User: The target is BtrO, the 4-(gamma-L-glutamylamino)butanoyl-[BtrI acyl-carrier protein] monooxygenase of Niallia circulans, or possibly one domain of it: MDNKERNTLYQVVYAISGVTGEDGDELVETFKQGPMEVDKRDFFEIVQRVESLFDCTLDMNLEGPYLIHADEIVTKITKLNV

The starting design is an 85-residue minibinder: SEVEEDLATVLRVLREQPEELAEDVARGLKALADGTYVPPEGPIGRRAAKVLKFVLVILEDEDPEEKREILRDFAERVEELIAQQ

Co-folded model of the target and the binder:
Amino acid sequence: MDNKERNTLYQVVYAISGVTGEDGDELVETFKQGPMEVDKRDFFEIVQRVESLFDCTLDMNLEGPYLIHADEIVTKITKLNV
Amino acid sequence: SEVEEDLATVLRVLREQPEELAEDVARGLKALADGTYVPPEGPIGRRAAKVLKFVLVILEDEDPEEKREILRDFAERVEELIAQQ
């Protein structure tokens, strides 16, 4: 993972931490295991914060389960900034 | 109620976003209530449409007359939010 991807991951983790209240280091470990399930309200807020922060478009699945795929988000953002 | 808590979340999110987004959401809420909604184009418009889609999910079990009333009342809350900024 290059420095650009690492910095993007930390920014995404910071945004998620601000919504869920979970510690950023714990979130990084959670995302190493796979996607994170959040409730509908948190999902909506996370998507809005990340889209605003990176001026990007994320899929907003409202059918559930509400999963945050941090690796997919970072990859998408990194491609936009190439 | 769950509806009230979900709508409060939308207001909190809009408070942290550009004023243009809240303006598009307020207009969209009124248009949904009036049956005149046309999905907007452009980046801000697409973001507003996602917020409106979420509001419609929040209200999906409400009966049609109640839904319209809630949409109009919520548009007023968003307009009040804009005026306070």
């Amino acid at each position: 993972m290059d420095n650009k991807e690492r910095n993007t991951l930390y920014q995404v983790v910071y945004a998620i931490s601000g919504v869920t209240g979970e510690d950023g280091d714990e979130l990084v470990e959670t995302f190493k295991q796979g996607p994170m399930e959040v409730d509908k309200r948190d999902f909506f807020e996370i998507v809005q914060r990340v889209e605003s922060l990176f001026d990007c478009t994320l899929d907003m699945n409202l059918e559930g389960p509400y999963l945050i795929h941090a690796d997919e988000i970072v990859t998408k953002i990194t491609k936009l900034n190439v | 109620s769950e509806v009230e808590e979900d709508l409060a979340t939308v207001l909190r999110v809009l408070r942290e976003q550009p004023e243009e987004l809240a303006e598009d959401v307020a207009r969209g809420l009124k248009a949904l209530a009036d049956g005149t909604y046309v999905p907007p184009e452009g980046p801000i418009g697409r973001r507003a449409a996602k917020v409106l889609k979420f509001v419609l999910v929040i209200l999906e079990d409400e009966d049609p007359e109640e839904k319209r009333e809630i949409l109009r009342d919520f548009a007023e809350r968003v307009e009040e939010l804009i005026a306070q900024q």

What does the site look like?

Expert: The structures and effects on binding here are a computational model's plausible guesses, not measurements. Binder helices 1 and 3 surround target Phe44 with Val10, Val13, Val51 and Phe54. On helix 1, binder Asp6 pairs with target Lys40 and Arg41, and binder Arg12 with target Glu45. On helix 3, binder Lys50 pairs with target Glu51, while binder Lys53 and Val57 rest against target Leu62.

User: Is T9D+V13A likely to strengthen binding?

Expert: No, it is predicted to weaken it. Binder Thr9 originally lies against target Arg41, and binder Val13 against target Phe44, Glu45 and Gln48. The mutant cannot be placed reliably, so lost nonpolar coverage is only a possible cause.

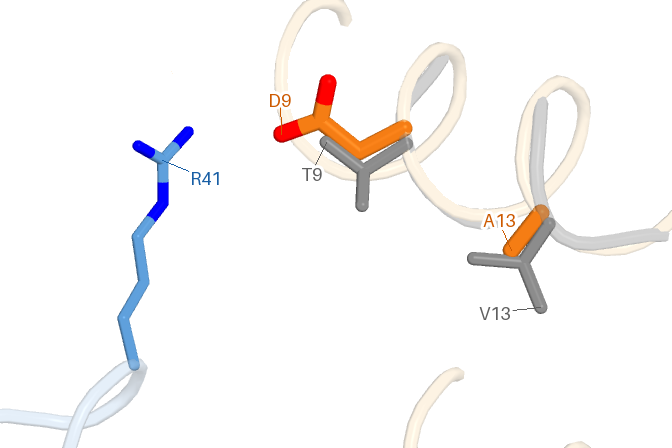
V13A and T9D near target Arg41, with the old binder laid onto the new pose, old side chains gray, new ones orange and target residues blue. Here and below, any dashes link polar atoms that lie close in one sampled model; the text follows the consensus of the predictions, so the two can differ.

User: Would E16W+V51Y be a gain or a loss for binding?

Expert: A predicted gain, and this mutant becomes the parent sequence. Binder Tyr51 keeps valine's contact with target Phe44 and also reaches Gln48, plausibly covering more of that helix. Binder Trp16 finds no steady partner, giving up both a salt bridge to target Arg49 and a repulsion from Glu45. Binder Arg47 also lets go of target Gln48 and Ser52.

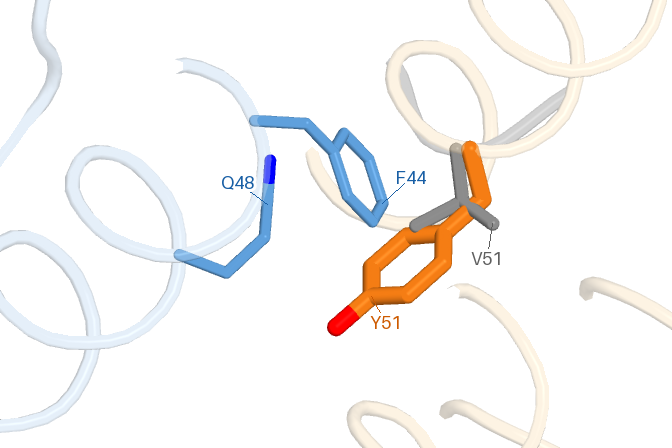
V51Y beside target Phe44 and Gln48.

User: Is T9D+V13T+Y51S+K53T deleterious to binding?

Expert: Yes, it is predicted to be deleterious. Binder Asp9 sits near the like-charged target Glu45, and the small, polar Thr13 and Ser51 of the binder lose target Phe44. The pose shifts, binder Thr53 moves from target Leu62 to Phe44, and helix 1 sheds salt bridges. No single change can be blamed.

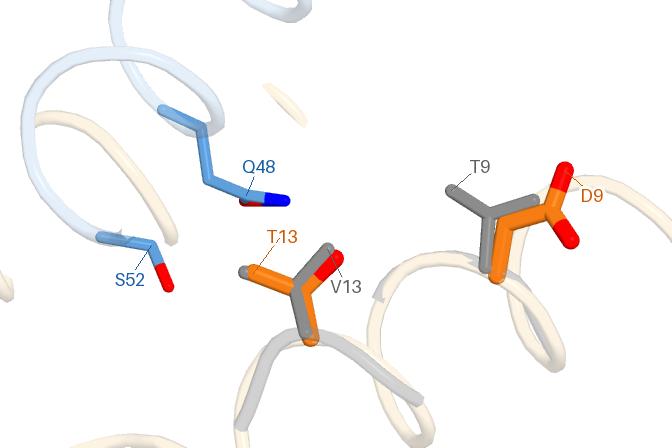
V13T and T9D with target Gln48 and Ser52, the old binder laid onto the new pose.

User: Would K53L likely compromise the binder's hold?

Expert: Yes, the modelled hold weakens. On helix 3, leucine meets target Leu62 just as lysine does. Target Lys40 trades its salt bridge with binder Asp6 for contact with binder Val57, but these contacts do not clearly explain the loss.

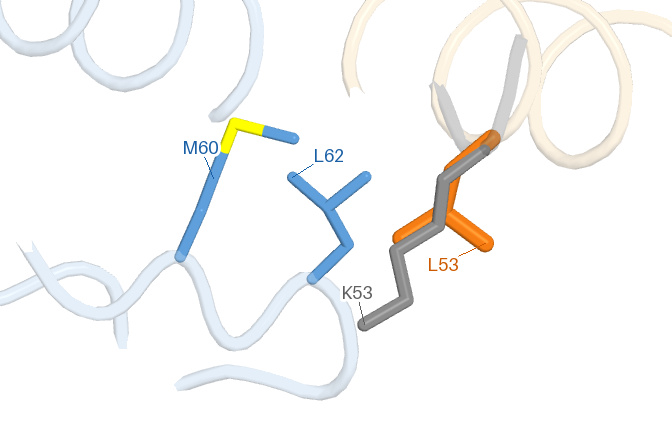
K53L near target Met60 and Leu62.

User: Is binding lost with Y51I?

Expert: Yes, predicted binding declines. Binder Ile51 still touches target Phe44 but falls short of Gln48, which binder Trp16 and Gln17 now engage. In this background, tyrosine's larger ring seems to cover the patch better.

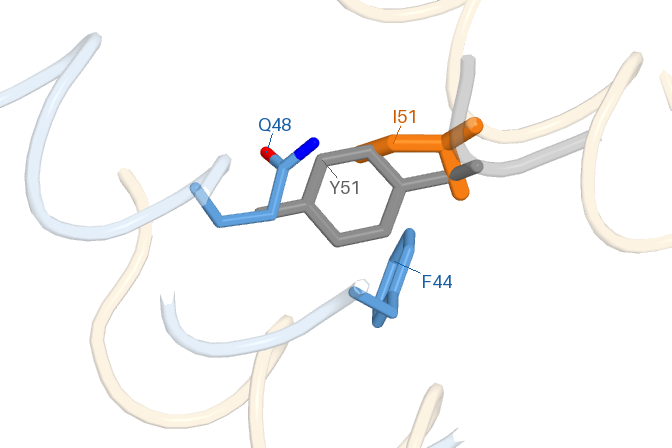
Y51I beside target Phe44 and Gln48.

User: Would K50R+Y51I+F54Y+V57E hurt the binder's grip?

Expert: Yes, it is expected to weaken binding. Binder Arg50, Ile51 and Tyr54 largely preserve the helix 3 contacts. Binder Glu57 pairs with target Lys40 but sits near the negative target Glu63, and binder Asp6 loses that lysine. The repulsion may contribute, as may Y51I, already unfavorable alone.

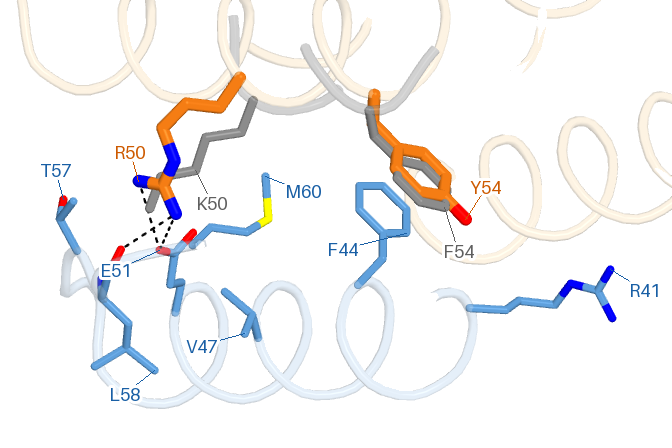
K50R and F54Y with target Phe44, Glu51, Leu58 and Met60.

User: Is D6E+V10I+K50S+F54Y likely to strengthen binding?

Expert: No, predicted binding is far weaker, with no dependable pose. In the parent sequence, binder Val10 and Phe54 flank target Phe44, while binder Asp6 and Lys50 supply salt bridges. Crowding the center while disturbing those charge pairs may be too much.

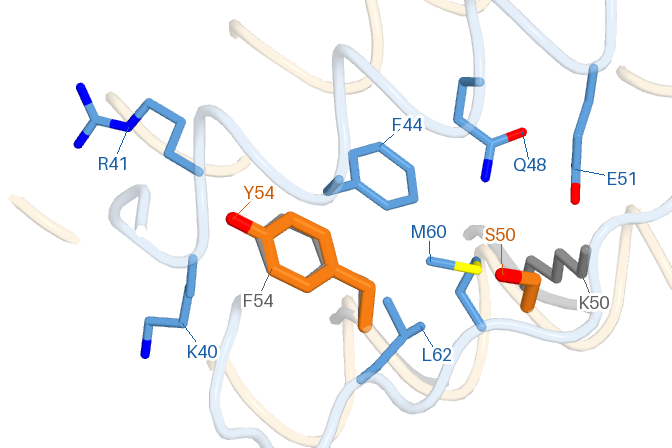
K50S and F54Y with target Lys40, Phe44, Glu51 and Leu62.

User: Would W16E be a gain or a loss?

Expert: Neither, by prediction, so the parent sequence keeps Trp16. Binder Glu16 regains its salt bridge to target Arg49, while binder Asp6 loses target Lys40. This mutant is simply the starting design with V51Y, so tyrosine appears to account for the earlier gain.

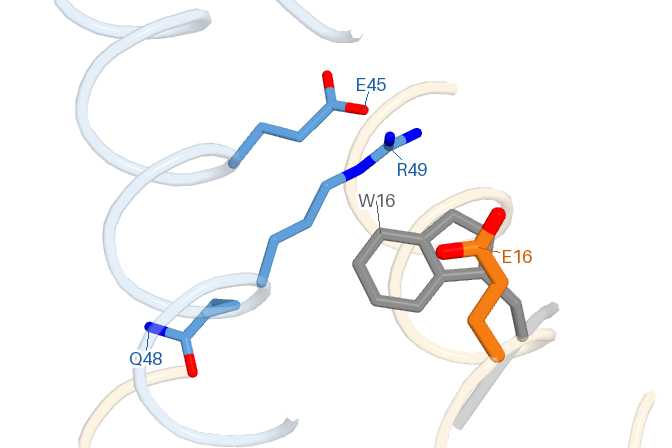
W16E near target Glu45, Gln48 and Arg49.

User: Is W16E+K50R+K53R+F54Y deleterious to binding?

Expert: Yes, severely so in the prediction. Binder Lys50, Lys53 and Phe54 normally cover target Glu51, Leu62 and Phe44. Bulkier replacements may fit poorly together on helix 3, but the mutant's placement is too uncertain to tell.

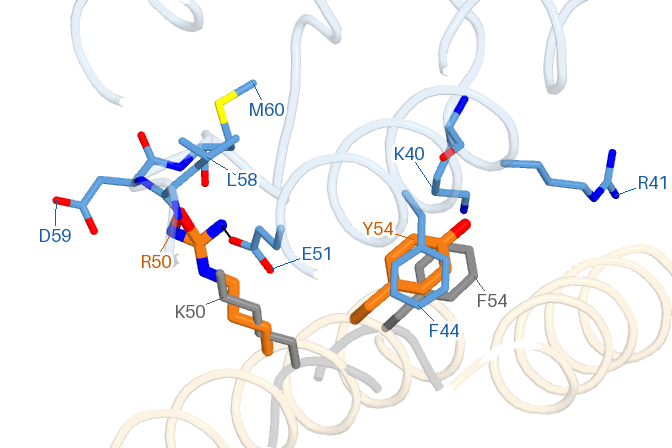
K50R and F54Y with target Lys40, Phe44, Glu51 and Met60.

User: Would K50I+Y51V likely compromise the hold?

Expert: Yes, the computed hold is far weaker, and no reliable pose emerges. Isoleucine cannot reproduce binder Lys50's salt bridge to target Glu51 or its hydrogen bond to the target Leu58 backbone. Valine also removes the ring that spans target Phe44 and Gln48. Both could matter.

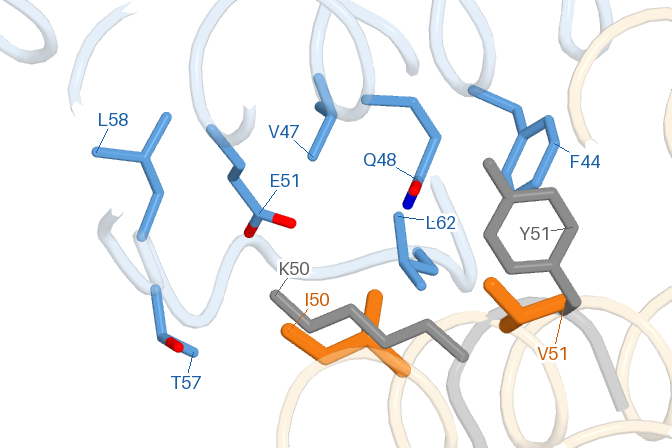
K50I and Y51V with target Phe44, Gln48, Glu51 and Leu58.

User: Is binding lost with E5A+E23R+P43K+Y51I?

Expert: No, a slight gain is predicted, and all four changes enter the parent sequence. Binder Lys43, early in helix 3, forms a salt bridge with target Asp55 where proline has no steady partner. Binder Ala5 gives up a bridge to target Arg41, but binder Glu2 makes one. Binder Ile51 now reaches both target Phe44 and Gln48, and binder Arg23, on helix 2, stays off the interface. The new charge pair may help, though it is not isolated.

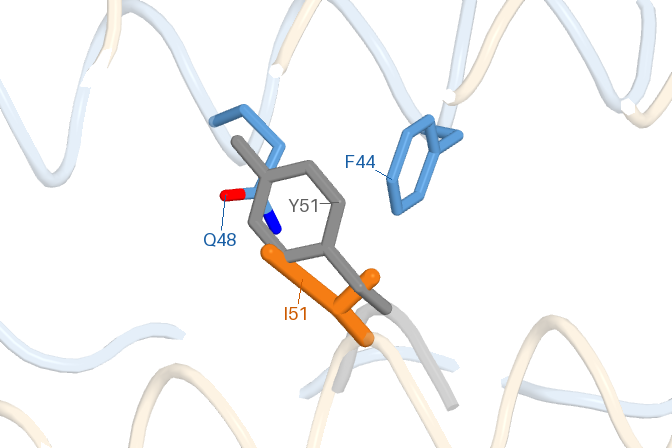
Y51I with target Phe44 and Gln48.

User: Would D6E+R15Q+W16E+F54Y hurt the grip?

Expert: No, predicted binding holds about steady, and the parent sequence stays. Binder Glu6 only grazes target Lys40 and Arg41, losing aspartate's salt bridges. Meanwhile binder Glu16 pairs with target Arg49, binder Tyr54 adds target Leu62, and binder Gln15 makes no lasting contact. Gains and losses may cancel.

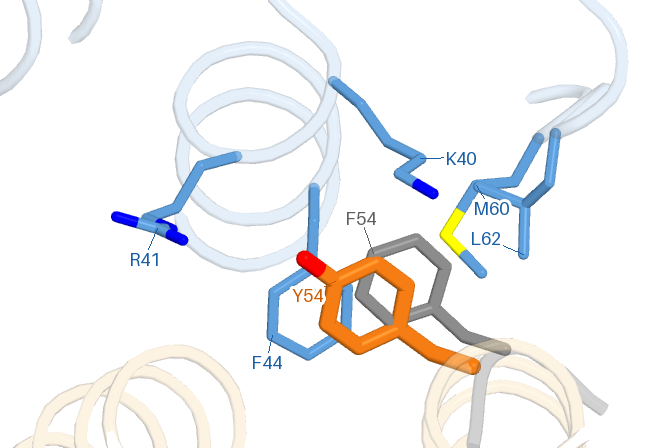
F54Y among target Lys40, Phe44 and Leu62.

User: Is W16E+K50T likely to strengthen binding?

Expert: Yes, a large gain is predicted, making this the parent sequence. Binder Glu16 drops tryptophan's contacts with target Gln48 and Arg49. Binder Thr50 only brushes the surface, surrendering lysine's bonds to target Glu51 and Leu58. However, binder Arg47 now pairs with target Glu51 and hydrogen-bonds to Gln48, so a shorter neighbor may give it room. W16E's earlier neutrality points toward K50T, although that comparison uses a different background.

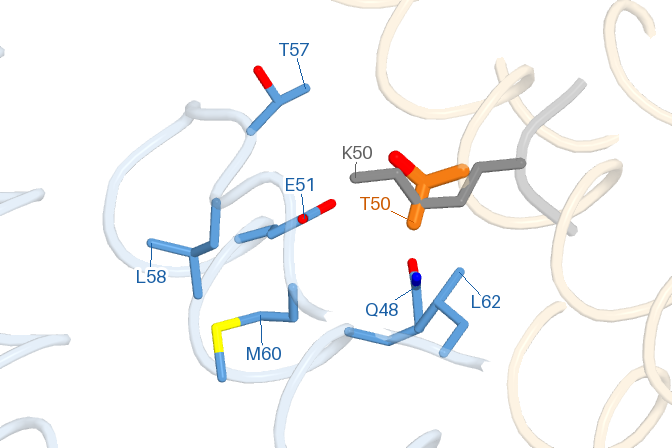
K50T near target Gln48, Glu51, Thr57 and Leu62.

User: Would P39V+K43N+T50S+F54Y be a gain or a loss?

Expert: A predicted loss. Binder Asn43 replaces the salt bridge to target Asp55 with a hydrogen bond to its backbone, and binder Ser50 skims only target Leu62. Binder Tyr54 keeps phenylalanine's partners, while Val39, in a binder loop, has none. The missing charge pair is one candidate cause.

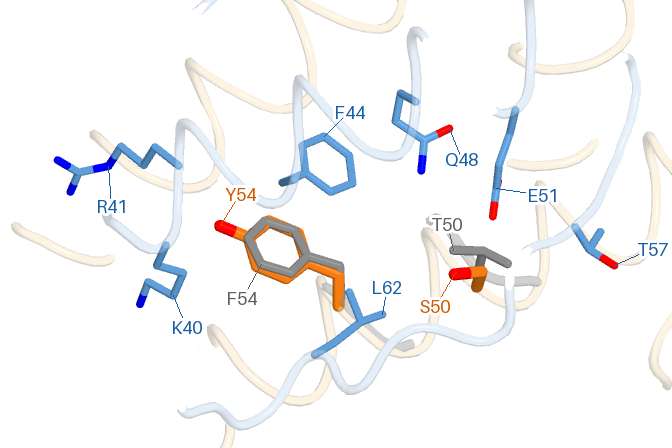
F54Y and T50S with target Lys40, Phe44, Glu51 and Leu62.

User: Is T9Y+V10L deleterious to binding?

Expert: Yes, it is predicted to be strongly deleterious. Binder Thr9 and Val10 lie against target Arg41 and Phe44, respectively. Larger side chains may push helix 1 away, though there is no trustworthy pose to confirm it.

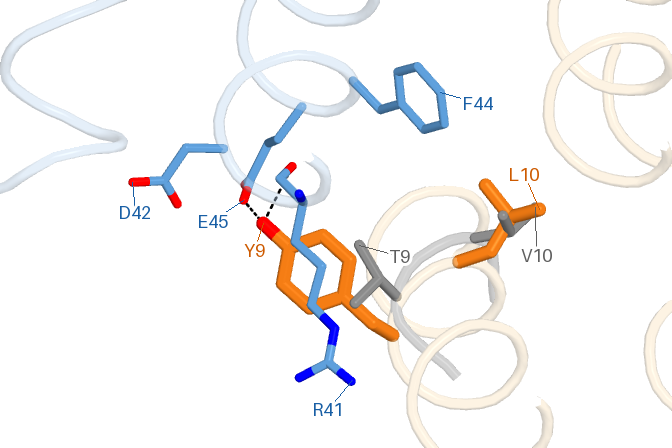
T9Y and V10L near target Arg41, Asp42, Phe44 and Glu45.

User: Would R47Q likely compromise the hold?

Expert: Yes, the predicted hold weakens greatly. Binder Arg47 bonds with target Gln48 and Glu51 and leans on target Ser52 and Thr57. The shorter, neutral glutamine hardly reaches the first two, and a new salt bridge from binder Arg46 to target Asp59 does not compensate. This suggests that arginine's reach and charge matter here.

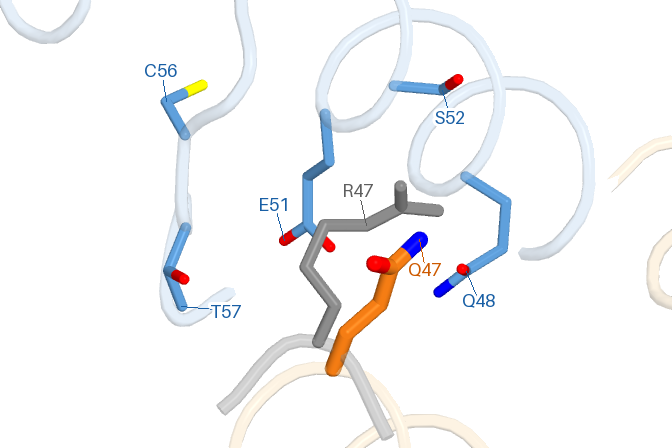
R47Q near target Gln48, Glu51, Ser52 and Thr57.

User: Is binding lost with I58V?

Expert: No, computed binding improves slightly, and Val58 joins the parent sequence. Neither side chain at this helix 3 position steadily touches the target. Binder Glu2 gains a backbone hydrogen bond with target Arg41, but no local contact explains the result.

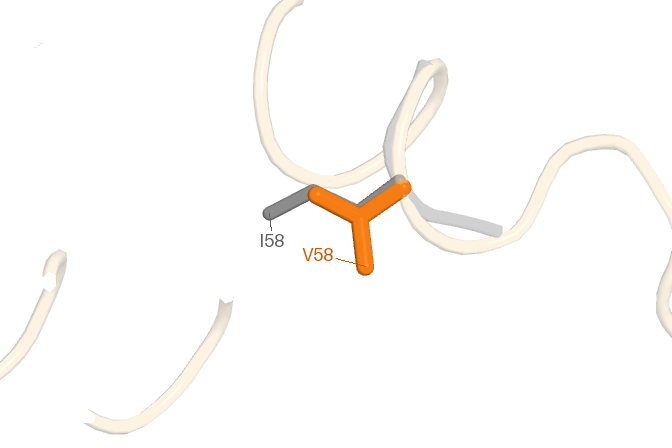
I58V, with no target residue close enough to draw.

User: Would R46T hurt the grip?

Expert: Yes, it is predicted to weaken it slightly, so Arg46 stays on binder helix 3. Threonine hydrogen-bonds to target Thr57, which arginine only grazes. But binder Lys53 leaves target Leu62 and binder Glu2 loses its backbone bond, which may outweigh the new hydrogen bonds.

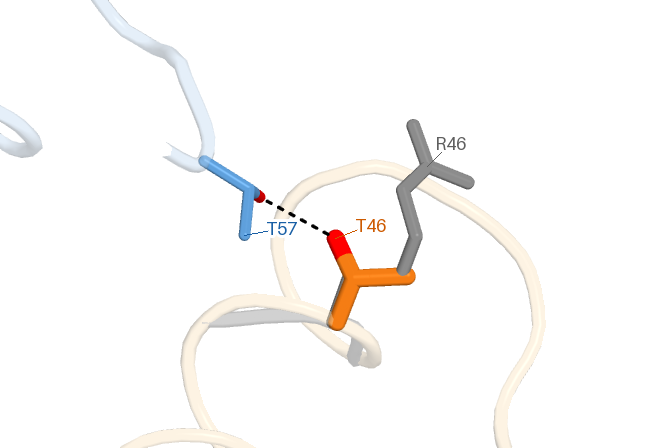
R46T beside target Thr57.

User: Which design comes out best overall?

Expert: The one carrying E5A+E23R+P43K+K50T+V51I+I58V, which has a confidently modelled interface and is predicted to bind far better than the start: SEVEADLATVLRVLREQPEELARDVARGLKALADGTYVPPEGKIGRRAATILKFVLVVLEDEDPEEKREILRDFAERVEELIAQQ

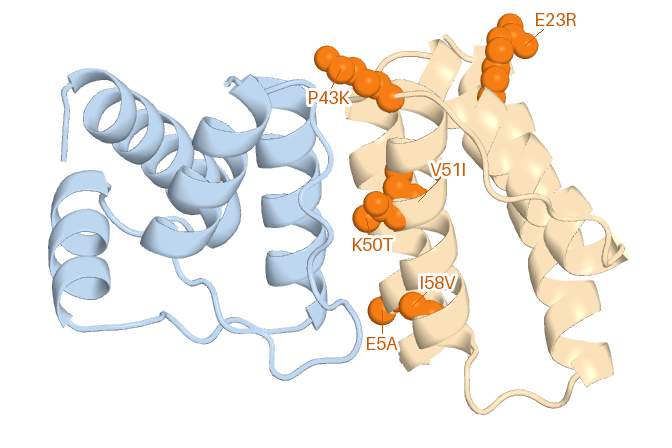
The final complex, with the target pale blue, the binder pale orange and side chains that differ from the start as orange spheres.

User: What does this target want from a binder?

Expert: The predictions favor a nonpolar cradle for target Phe44, built from binder Val10, Val13, Ile51 and Phe54. Tyrosine also suits binder position 51, and beats isoleucine in their only direct comparison. Around that center, they favor complementary charges: binder Glu2 and Asp6 at the target's Lys40 and Arg41 patch, binder Arg12 at target Glu45, and binder Lys43 at target Asp55. The clearest preference is for the long, positive binder Arg47 reaching target Gln48 and Glu51, with a compact Thr50 nearby. Against target Leu62, binder position 53 does better with lysine than leucine.

They disfavor glutamine at binder position 47, and combinations that put acid or bulk at 9, enlarge Val10, or make Val13 smaller or polar. F54Y appears in no improved mutant, though it is never tried alone.